Client: How does a nanobody grip a site that mixes acidic, basic and greasy side chains, many of them on loops? My target is a DUF488 family protein from Pseudomonadota.

Target sequence: MPREPLIGTFRIGDPGRESDGLRIAATRRPPRGVAKERWTKDGWFDVWLPVIAPSTELLAAHRRLLGEDATWRRFARAYRAEMEKLEPRQTIAFLAHLGQRMRISVGCYCEDEAHCHRSLLRRAIEQRIPGA

Starting nanobody: QVQLVESGGGLVQAGGSLRLSCGASGTTLRIDKFGWYRQASGKQRELVASIDSKGTTDYADSVKGRFTISRDNAKNTVYLQMNSLKPEDTAVYYCKASIKVGRLYLYYWGQGTQVTVSS

A model of the two together, with the target as the first chain:
């Protein structure tokens, strides 16, 4: 059986899983044409948190450089730097505390979890879990 | 309110054995999953072993073959049998229980029990 991670990930648009717990969308925009009241009911996510999404500038830069491992490493470093700004840093710290008390998962629209900021965000939250 | 109490920690020589127990009280709900975690001084807390309600287990590579997790659902209790202990197993060991309430999985943690393995 695979080891259960502290923080889950999901792809927005895939069928929701009960094992996801509280589903947090780390995207710049919510899904088009979906009323806020339907986010949970229709299986999109429970909470939309754009503060922990990559900036528009970073997403645009990454799109232009697709296809290289060095491009992913550059994106990952830039995303981590963005998440050290005050507001996303505080949000990630809060999520680390919340994740100690309940199951949470972070999500985005990308198909490939390994090359998506949600994998970086998951690790960032896990690394900020307070010591006992 | 839900409380988890660990017991069975202590000082043991390398090669020795210990059995940890963790009882959950304050709920009539079935525990969805139990886990044992450990935190060595200066390190992040890591999963050691977990067991779900169906009895399916998972182990960290560093403890496979030496540690065994088990549960007694009637007592809401989880156990960790630790054999062939090594100095690197020294840590505070924490029990974690996951309880499903509606759509949410709530986590409860024990206060921890110290395990010290001397060479």
């Amino acid at each position: 059986m695979p080891r259960e991670p502290l923080i889950g990930t999901f792809r927005i648009g895939d069928p929701g899983r009960e094992s996801d717990g509280l589903r947090i969308a780390a995207t710049r925009r919510p899904p088009r044409g979906v009323a806020k009241e339907r986010w949970t009911k229709d299986g999109w996510f429970d909470v939309w948190l754009p503060v922990i999404a990559p900036s528009t500038e970073l997403l645009a830069a990454h799109r232009r450089l697709l296809g290289e491992d060095a491009t992913w490493r550059r994106f990952a470093r830039a995303y981590r730097a963005e998440m050290e700004k005050l507001e996303p840093r505080q949000t990630i710290a809060f999520l680390a505390h919340l994740g100690q008390r309940m199951r949470i998962s972070v999500g985005c629209y990308c198909e490939d979890e390994a090359h998506c900021h949600r994998s970086l965000l998951r690790r960032a939250i896990e690394q900020r879990i307070p010591g006992a | 309110q839900v409380q988890l109490v660990e017991s069975g920690g202590g000082l043991v020589q390398a090669g020795g054995s210990l059995r940890l127990s963790c009882g959950a009280s304050g709920t009539t709900l079935r525990i969805d999953k139990f886990g044992w975690y450990r935190q060595a001084s200066g390190k992040q807390r890591e999963l050691v072993a977990s067991i779900d309600s169906k009895g399916t287990t998972d182990y960290a590579d560093s403890v496979k073959g030496r540690f065994t997790i088990s549960r007694d659902n009637a007592k809401n209790t989880v156990y960790l049998q630790m054999n062939s202990l090594k100095p690197e197993d020294t840590a505070v060991y924490y029990c974690k229980a996951s309880i499903k309430v509606g759509r949410l999985y709530l986590y409860y943690w024990g206060q921890g029990t110290q395990v010290t393995v001397s060479s």

Consultant: It has to pair charges, cover nonpolar surface and satisfy exposed backbone groups all at once. Everything I describe, structures and outcomes alike, is computed and has had no experimental check. Numbering is sequential along each chain, with no antibody scheme. Both chains have an R103, so I always specify which.

Client: Each trial builds on the current lead, initially the starting nanobody. Is R103Y, in the binder's CDR3, predicted to strengthen or weaken binding?

Consultant: It is predicted to weaken it greatly. The binder's arginine forms a salt bridge with target D46, and the tyrosine variant has no reliable pose. Tyrosine lacks the positive charge, which suggests that this pairing anchors the loop.

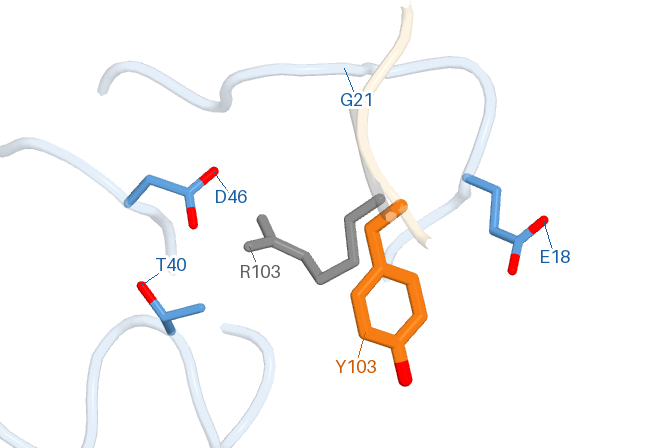
Binder R103Y, overlaid on the earlier pose near target E18, T40 and D46, with the old side chain gray, the new orange and target residues blue. Dashes in these pictures mark polar contacts in a single prediction; only those that persist from model to model count as bonds in the text.

Client: Is K100Y, also in CDR3, tolerated without loss of predicted affinity?

Consultant: Yes, predicted affinity even improves, and this becomes the current lead. Lysine's salt bridge with target E18 gives way to a glancing tyrosine contact, and binder Y105 stops resting on E18. These contacts don't explain the gain, but that particular bridge appears dispensable.

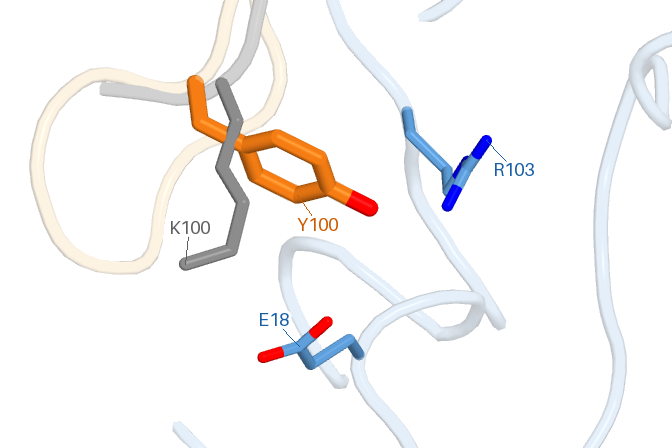
Binder K100Y beside target E18 and R103.

Client: After Y105M in CDR3, is the binder expected to bind more or less avidly?

Consultant: More avidly, by the prediction, so the lead now carries both substitutions. Methionine keeps tyrosine's packing and backbone hydrogen bond with target R103, but the pose shifts. Binder R30 gains a salt bridge with target E18, binder Y100 settles against E18, and binder L104 reaches target L22, while binder W109 loses its hydrogen bond to the backbone of target Q100. The slimmer, flexible side chain may let the binder seat better.

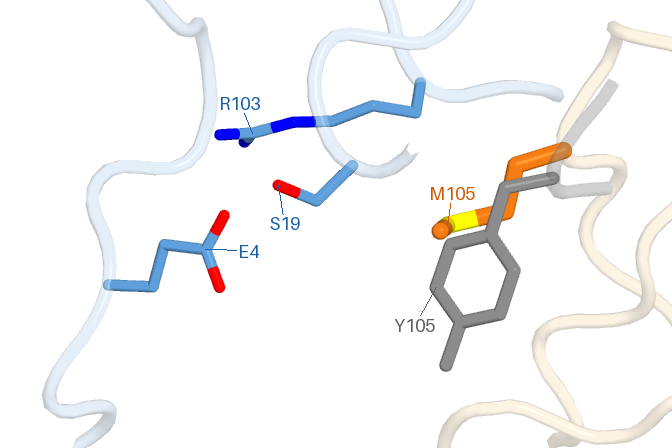
Binder Y105M with target E4, S19 and R103.

Client: In the model, does T57V in CDR2 tighten or loosen the complex?

Consultant: Neither; the modelled binding is about the same, and the lead stays. Threonine and valine are similar in shape, and neither makes lasting contact with the target here.

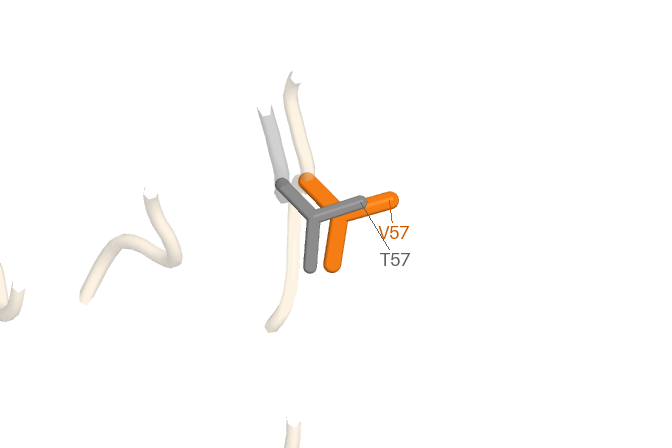
Binder T57V, with no target residue close enough to draw.

Client: Are K54D and T57K in CDR2, with V101I and M105Y in CDR3, predicted to strengthen or weaken binding?

Consultant: They are predicted to weaken it greatly. Binder positions 54, 57 and 101 make no stable contact before or after. With tyrosine back at 105, the binder loses its R30 bridge and Y100 packing at target E18, and its L104 contact with target L22. New hydrogen bonds from binder Y107 and W109 apparently don't compensate. This resembles the methionine gain in reverse, though the other substitutions may contribute.

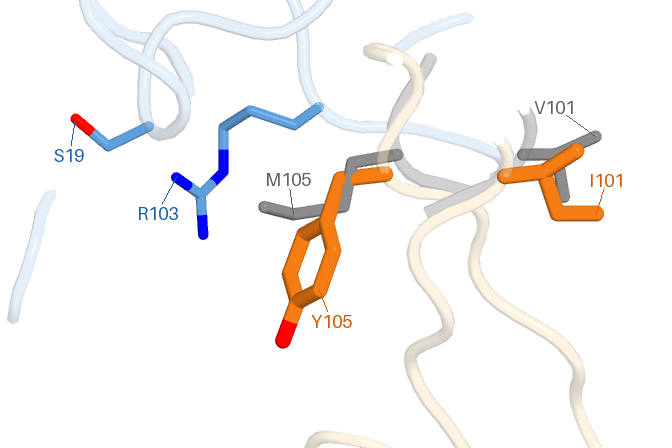
Binder M105Y and V101I with target S19 and R103.

Client: Is L106P in CDR3 tolerated without loss of predicted affinity?

Consultant: No, predicted affinity falls sharply. Leucine lies against target M102, whereas proline yields no dependable pose. Binder residues 105 and 107, on either side, hydrogen-bond to the target's backbone, so proline probably distorts that stretch as well as shrinking a hydrophobic contact.

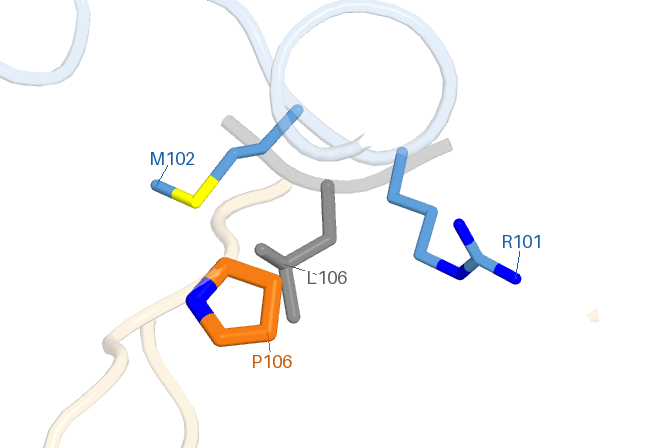
Binder L106P beside target R101 and M102.

Client: After R30K in CDR1, is binding expected to be more or less avid?

Consultant: Less avid, the prediction says. Lysine keeps the charge but fails to hold arginine's salt bridge with target E18, although binder W109 regains its hydrogen bond. Arginine's longer reach and broad guanidinium group seem to matter.

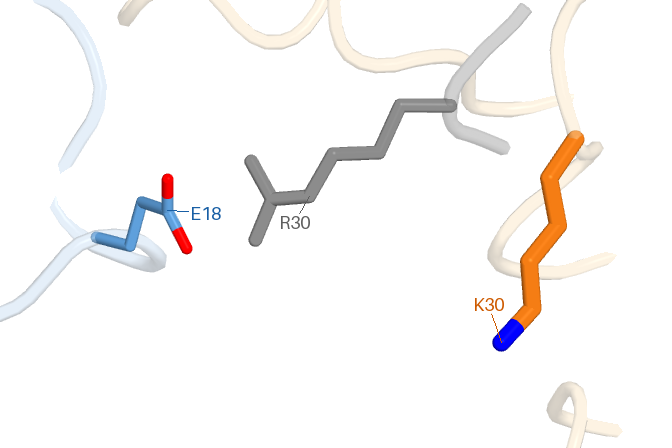
Binder R30K near target E18.

Client: In the model, do D58E in CDR2 and Y100L, L106F and Y107L in CDR3 tighten or loosen the complex?

Consultant: They loosen the modelled complex greatly. Binder residue 58 still only grazes the target's N-terminus, and F106 still meets target M102. But L100 loses target E18, and L107 keeps its backbone bond while giving up packing on target Q100 and R103. The pose shifts, and the binder's R30 bridge and L104 contact with target L22 go. Losing both tyrosine rings may be costly, but no single substitution can be blamed.

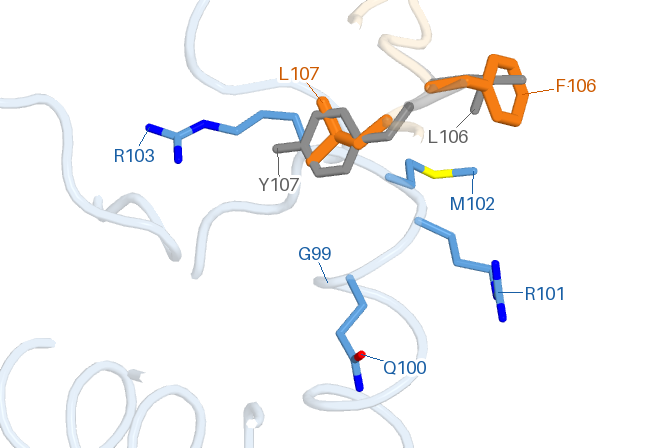
Binder Y107L and L106F along target G99 through R103.

Client: Are D58Y, Y100K, M105Y and Y107F together predicted to strengthen or weaken binding?

Consultant: They are predicted to weaken it. Binder Y58 lies against target R3, K100 and Y105 engage target E18, and F107 preserves the tyrosine's contacts. In a shifted pose, binder K33 pairs with target E4 and the W109 bond returns, but binder R30 loses E18 and L106 loses target M102. Undoing both earlier gains plausibly accounts for the decline, though the effects can't be separated.

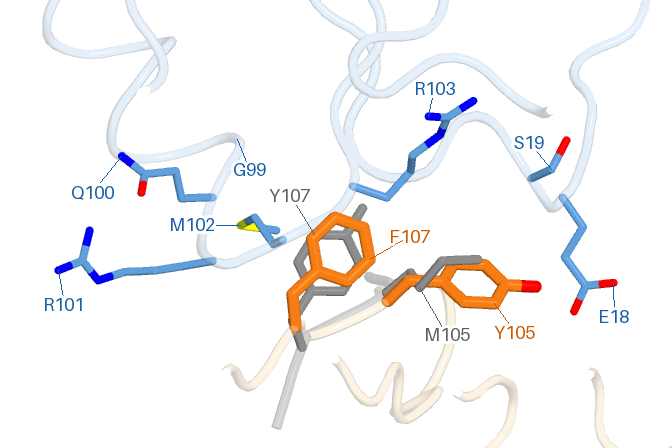
Binder Y107F and M105Y with target E18, S19 and G99 through R103.

Client: Are R30W, D58G, Y59N and the binder's R103Y jointly tolerated without loss of predicted affinity?

Consultant: No, predicted affinity drops steeply, and no credible pose emerges. The binder loses the arginines that pair with target E18 and D46, the latter also resting on target T40. R103Y is very damaging alone, so this says little about CDR2 positions 58 and 59, which have little or no contact in the lead.

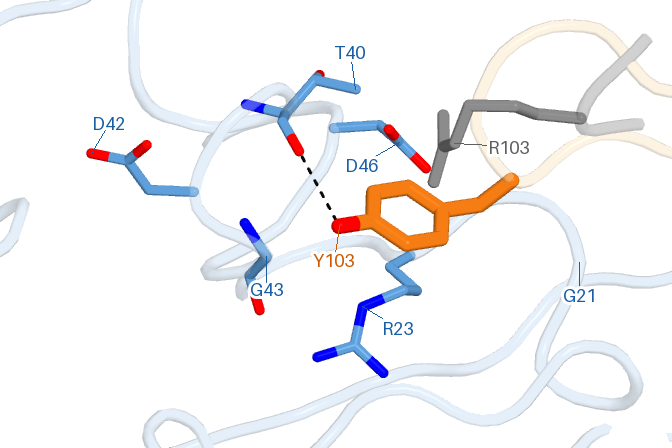
Binder R103Y among target residues including R23, T40, D42 and D46.

Client: After D32Y in CDR1, is binding expected to be more or less avid?

Consultant: Far less avid, in the prediction. Neither residue holds a contact with the target, yet the pose shifts and binder R30 loses target E18, while binder Y100 and W109 gain hydrogen bonds to the target's backbone. The effect looks indirect; perhaps aspartate helps shape the loop that presents R30.

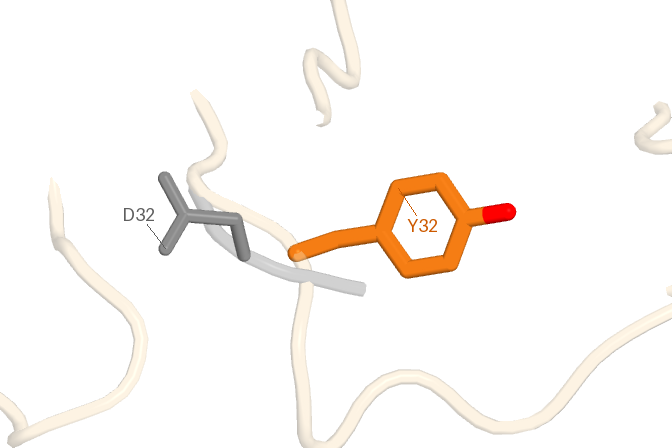
Binder D32Y, with the old binder overlaid on the new pose and no target residue close enough to draw.

Client: In the model, does Y107V tighten or loosen the complex?

Consultant: It loosens the modelled complex greatly. Binder Y107 spreads across target Q100, R101, M102 and R103. Valine keeps the backbone bond to R101 but packs only against M102. The binder shifts, bringing K33 to target E4 and Y37 to target E4 and L6, and losing the R30 bridge. A broad ring seems necessary, since leucine also covers less of this stretch while phenylalanine covers it all.

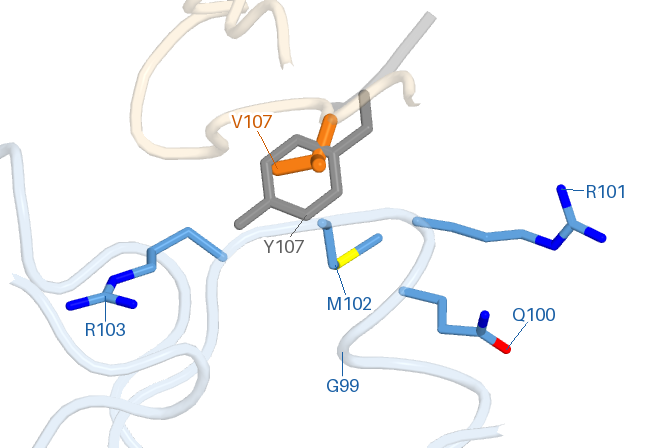
Binder Y107V along target G99 through R103.

Client: Are T56M, T57V and D58Y in CDR2, with S98A in CDR3, predicted to strengthen or weaken binding?

Consultant: They are predicted to strengthen it, and all four enter the current lead. Binder Y58 packs against target R3, which aspartate only grazes, and M56 and V57 brush target M1. Position 98 makes no stable contact either way. Binder K33 also pairs with target E4, and Y107 reaches target L6. Better coverage of the target's N-terminus is a plausible cause, as an aromatic ring suits an arginine's flat face, but the credit belongs to the set.

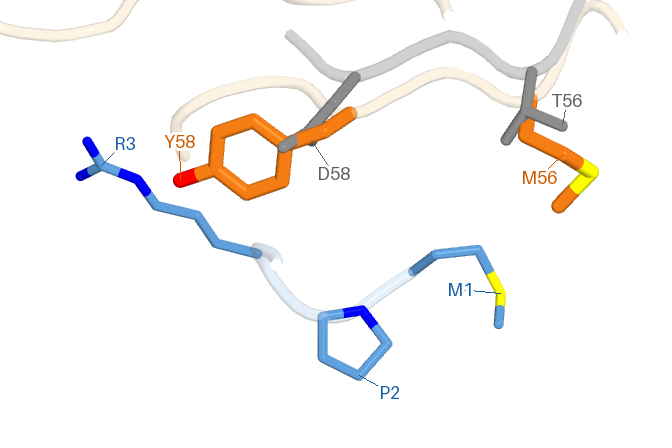
Binder D58Y and T56M beside target M1, P2 and R3.

Client: Is R30Q tolerated without loss of predicted affinity?

Consultant: No, much predicted affinity is lost. Neutral glutamine drops the salt bridge with target E18, and new bonds from binder R45 and Y100 to the backbone of target G131 and E18 don't make up for it. Taken with lysine, this suggests that both charge and geometry count.

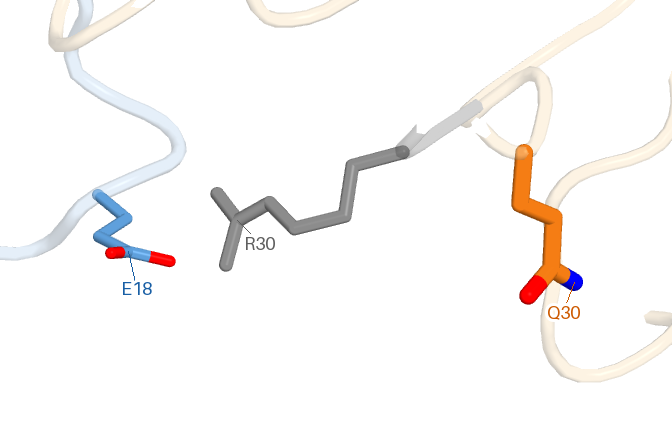
Binder R30Q near target E18.

Client: After the binder's R103P, is binding expected to be more or less avid?

Consultant: Much less avid, as modelled, with no reliable pose. Proline cannot make arginine's salt bridge with target D46, and it restricts the backbone. Since tyrosine fares similarly, the missing charge is the simplest shared explanation.

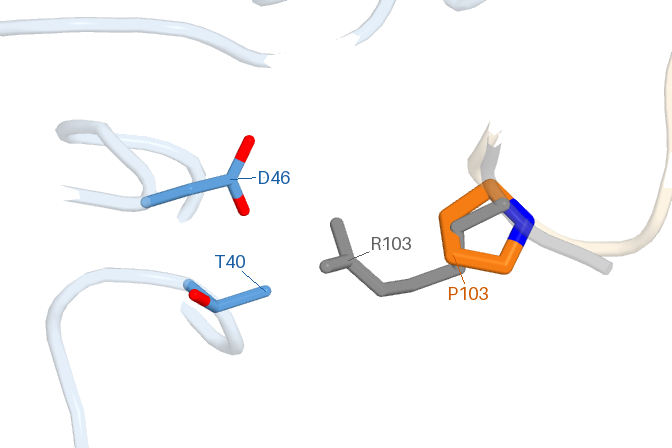
Binder R103P, overlaid on the earlier pose near target T40 and D46.

Client: In the model, does L104S in CDR3 tighten or loosen the complex?

Consultant: It loosens the modelled complex drastically. Leucine nestles against target L22 and M102, while the serine variant finds no convincing pose. A small polar side chain presumably leaves that hydrophobic patch uncovered.

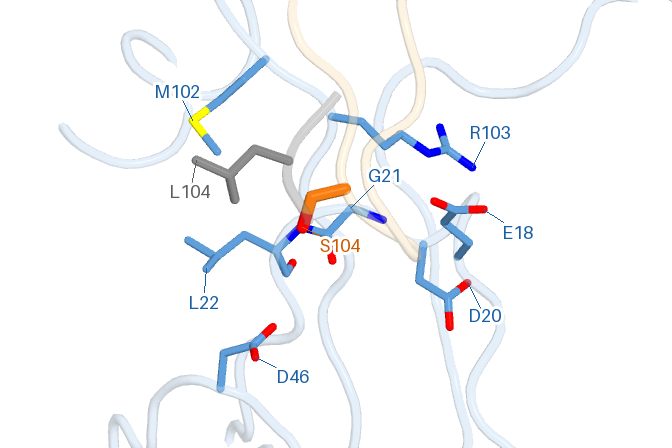
Binder L104S, overlaid on the earlier pose among target residues including L22 and M102.

Client: Are R30N, M56L, M105K and L106R together predicted to strengthen or weaken binding?

Consultant: They are predicted to weaken it greatly, leaving no trustworthy pose. Binder position 56 only brushes target M1 in the lead. The other substitutions remove the charge facing target E18 and put positive charges where the binder packs on target S19, M102 and R103. Repulsion from the target's arginines may contribute, but the causes are entangled.

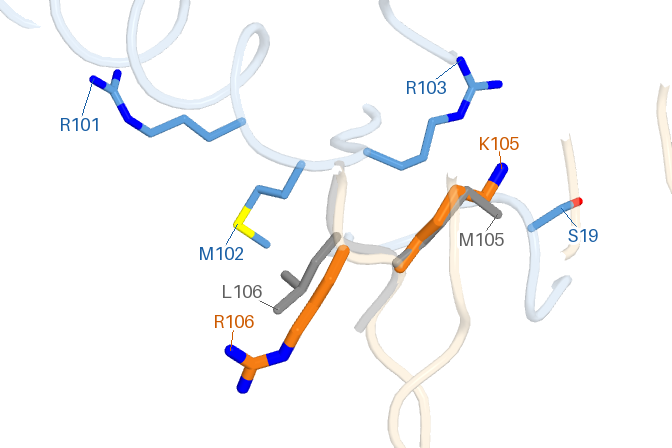
Binder M105K and L106R, overlaid on the earlier pose near target S19, R101, M102 and R103.

Client: Are the binder's K96L, Y100D, R103N and M105Y jointly tolerated without loss of predicted affinity?

Consultant: No, predicted affinity falls sharply, and again no pose is dependable. Binder K96 only skims target L6 in the lead. Aspartate replaces a ring beside the acidic target E18, asparagine removes the charge facing target D46, and tyrosine displaces the favorable methionine. Any of these could hurt, and none is isolated here.

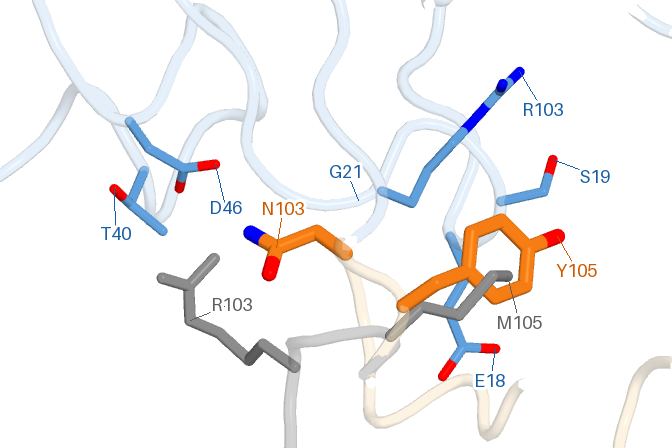
Binder M105Y and R103N, overlaid on the earlier pose near target E18, S19, D46 and R103.

Client: That is the last trial. Which design is best overall?

Consultant: The one carrying T56M, T57V, D58Y, S98A, K100Y and Y105M. It is predicted to bind far better than the start, with a confidently modelled interface in which framework residues Q44 and L47 also rest on target P130 and R3, respectively.

Final sequence: QVQLVESGGGLVQAGGSLRLSCGASGTTLRIDKFGWYRQASGKQRELVASIDSKGMVYYADSVKGRFTISRDNAKNTVYLQMNSLKPEDTAVYYCKAAIYVGRLMLYYWGQGTQVTVSS

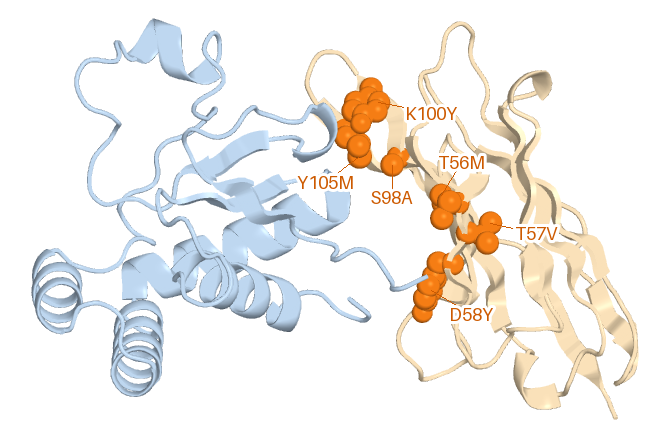
The whole final complex, with the target pale blue, the binder pale orange and side chains that differ from the start as orange spheres.

Client: So what does this target want from a binder?

Consultant: The predictions favor a CDR3 that hydrogen-bonds to the backbone of target R101 and R103 and covers the neighboring surface. On the binder, that means leucine at 104 against target L22 and M102, methionine at 105, a hydrophobic residue such as leucine at 106, and a broad aromatic ring at 107. They favor binder arginines at 103 and 30, paired with target D46 and E18, and tyrosine over lysine at 100. Binder Y58 against target R3 and K33 against target E4 accompany the best design, though neither is tested alone.

They disfavor replacing either arginine, even with lysine at 30, and putting proline at 106, a small polar residue at 104 or a small branched one at 107. They also warn against tyrosine at binder position 32, where a residue with no direct contact still seems to influence how the interface fits.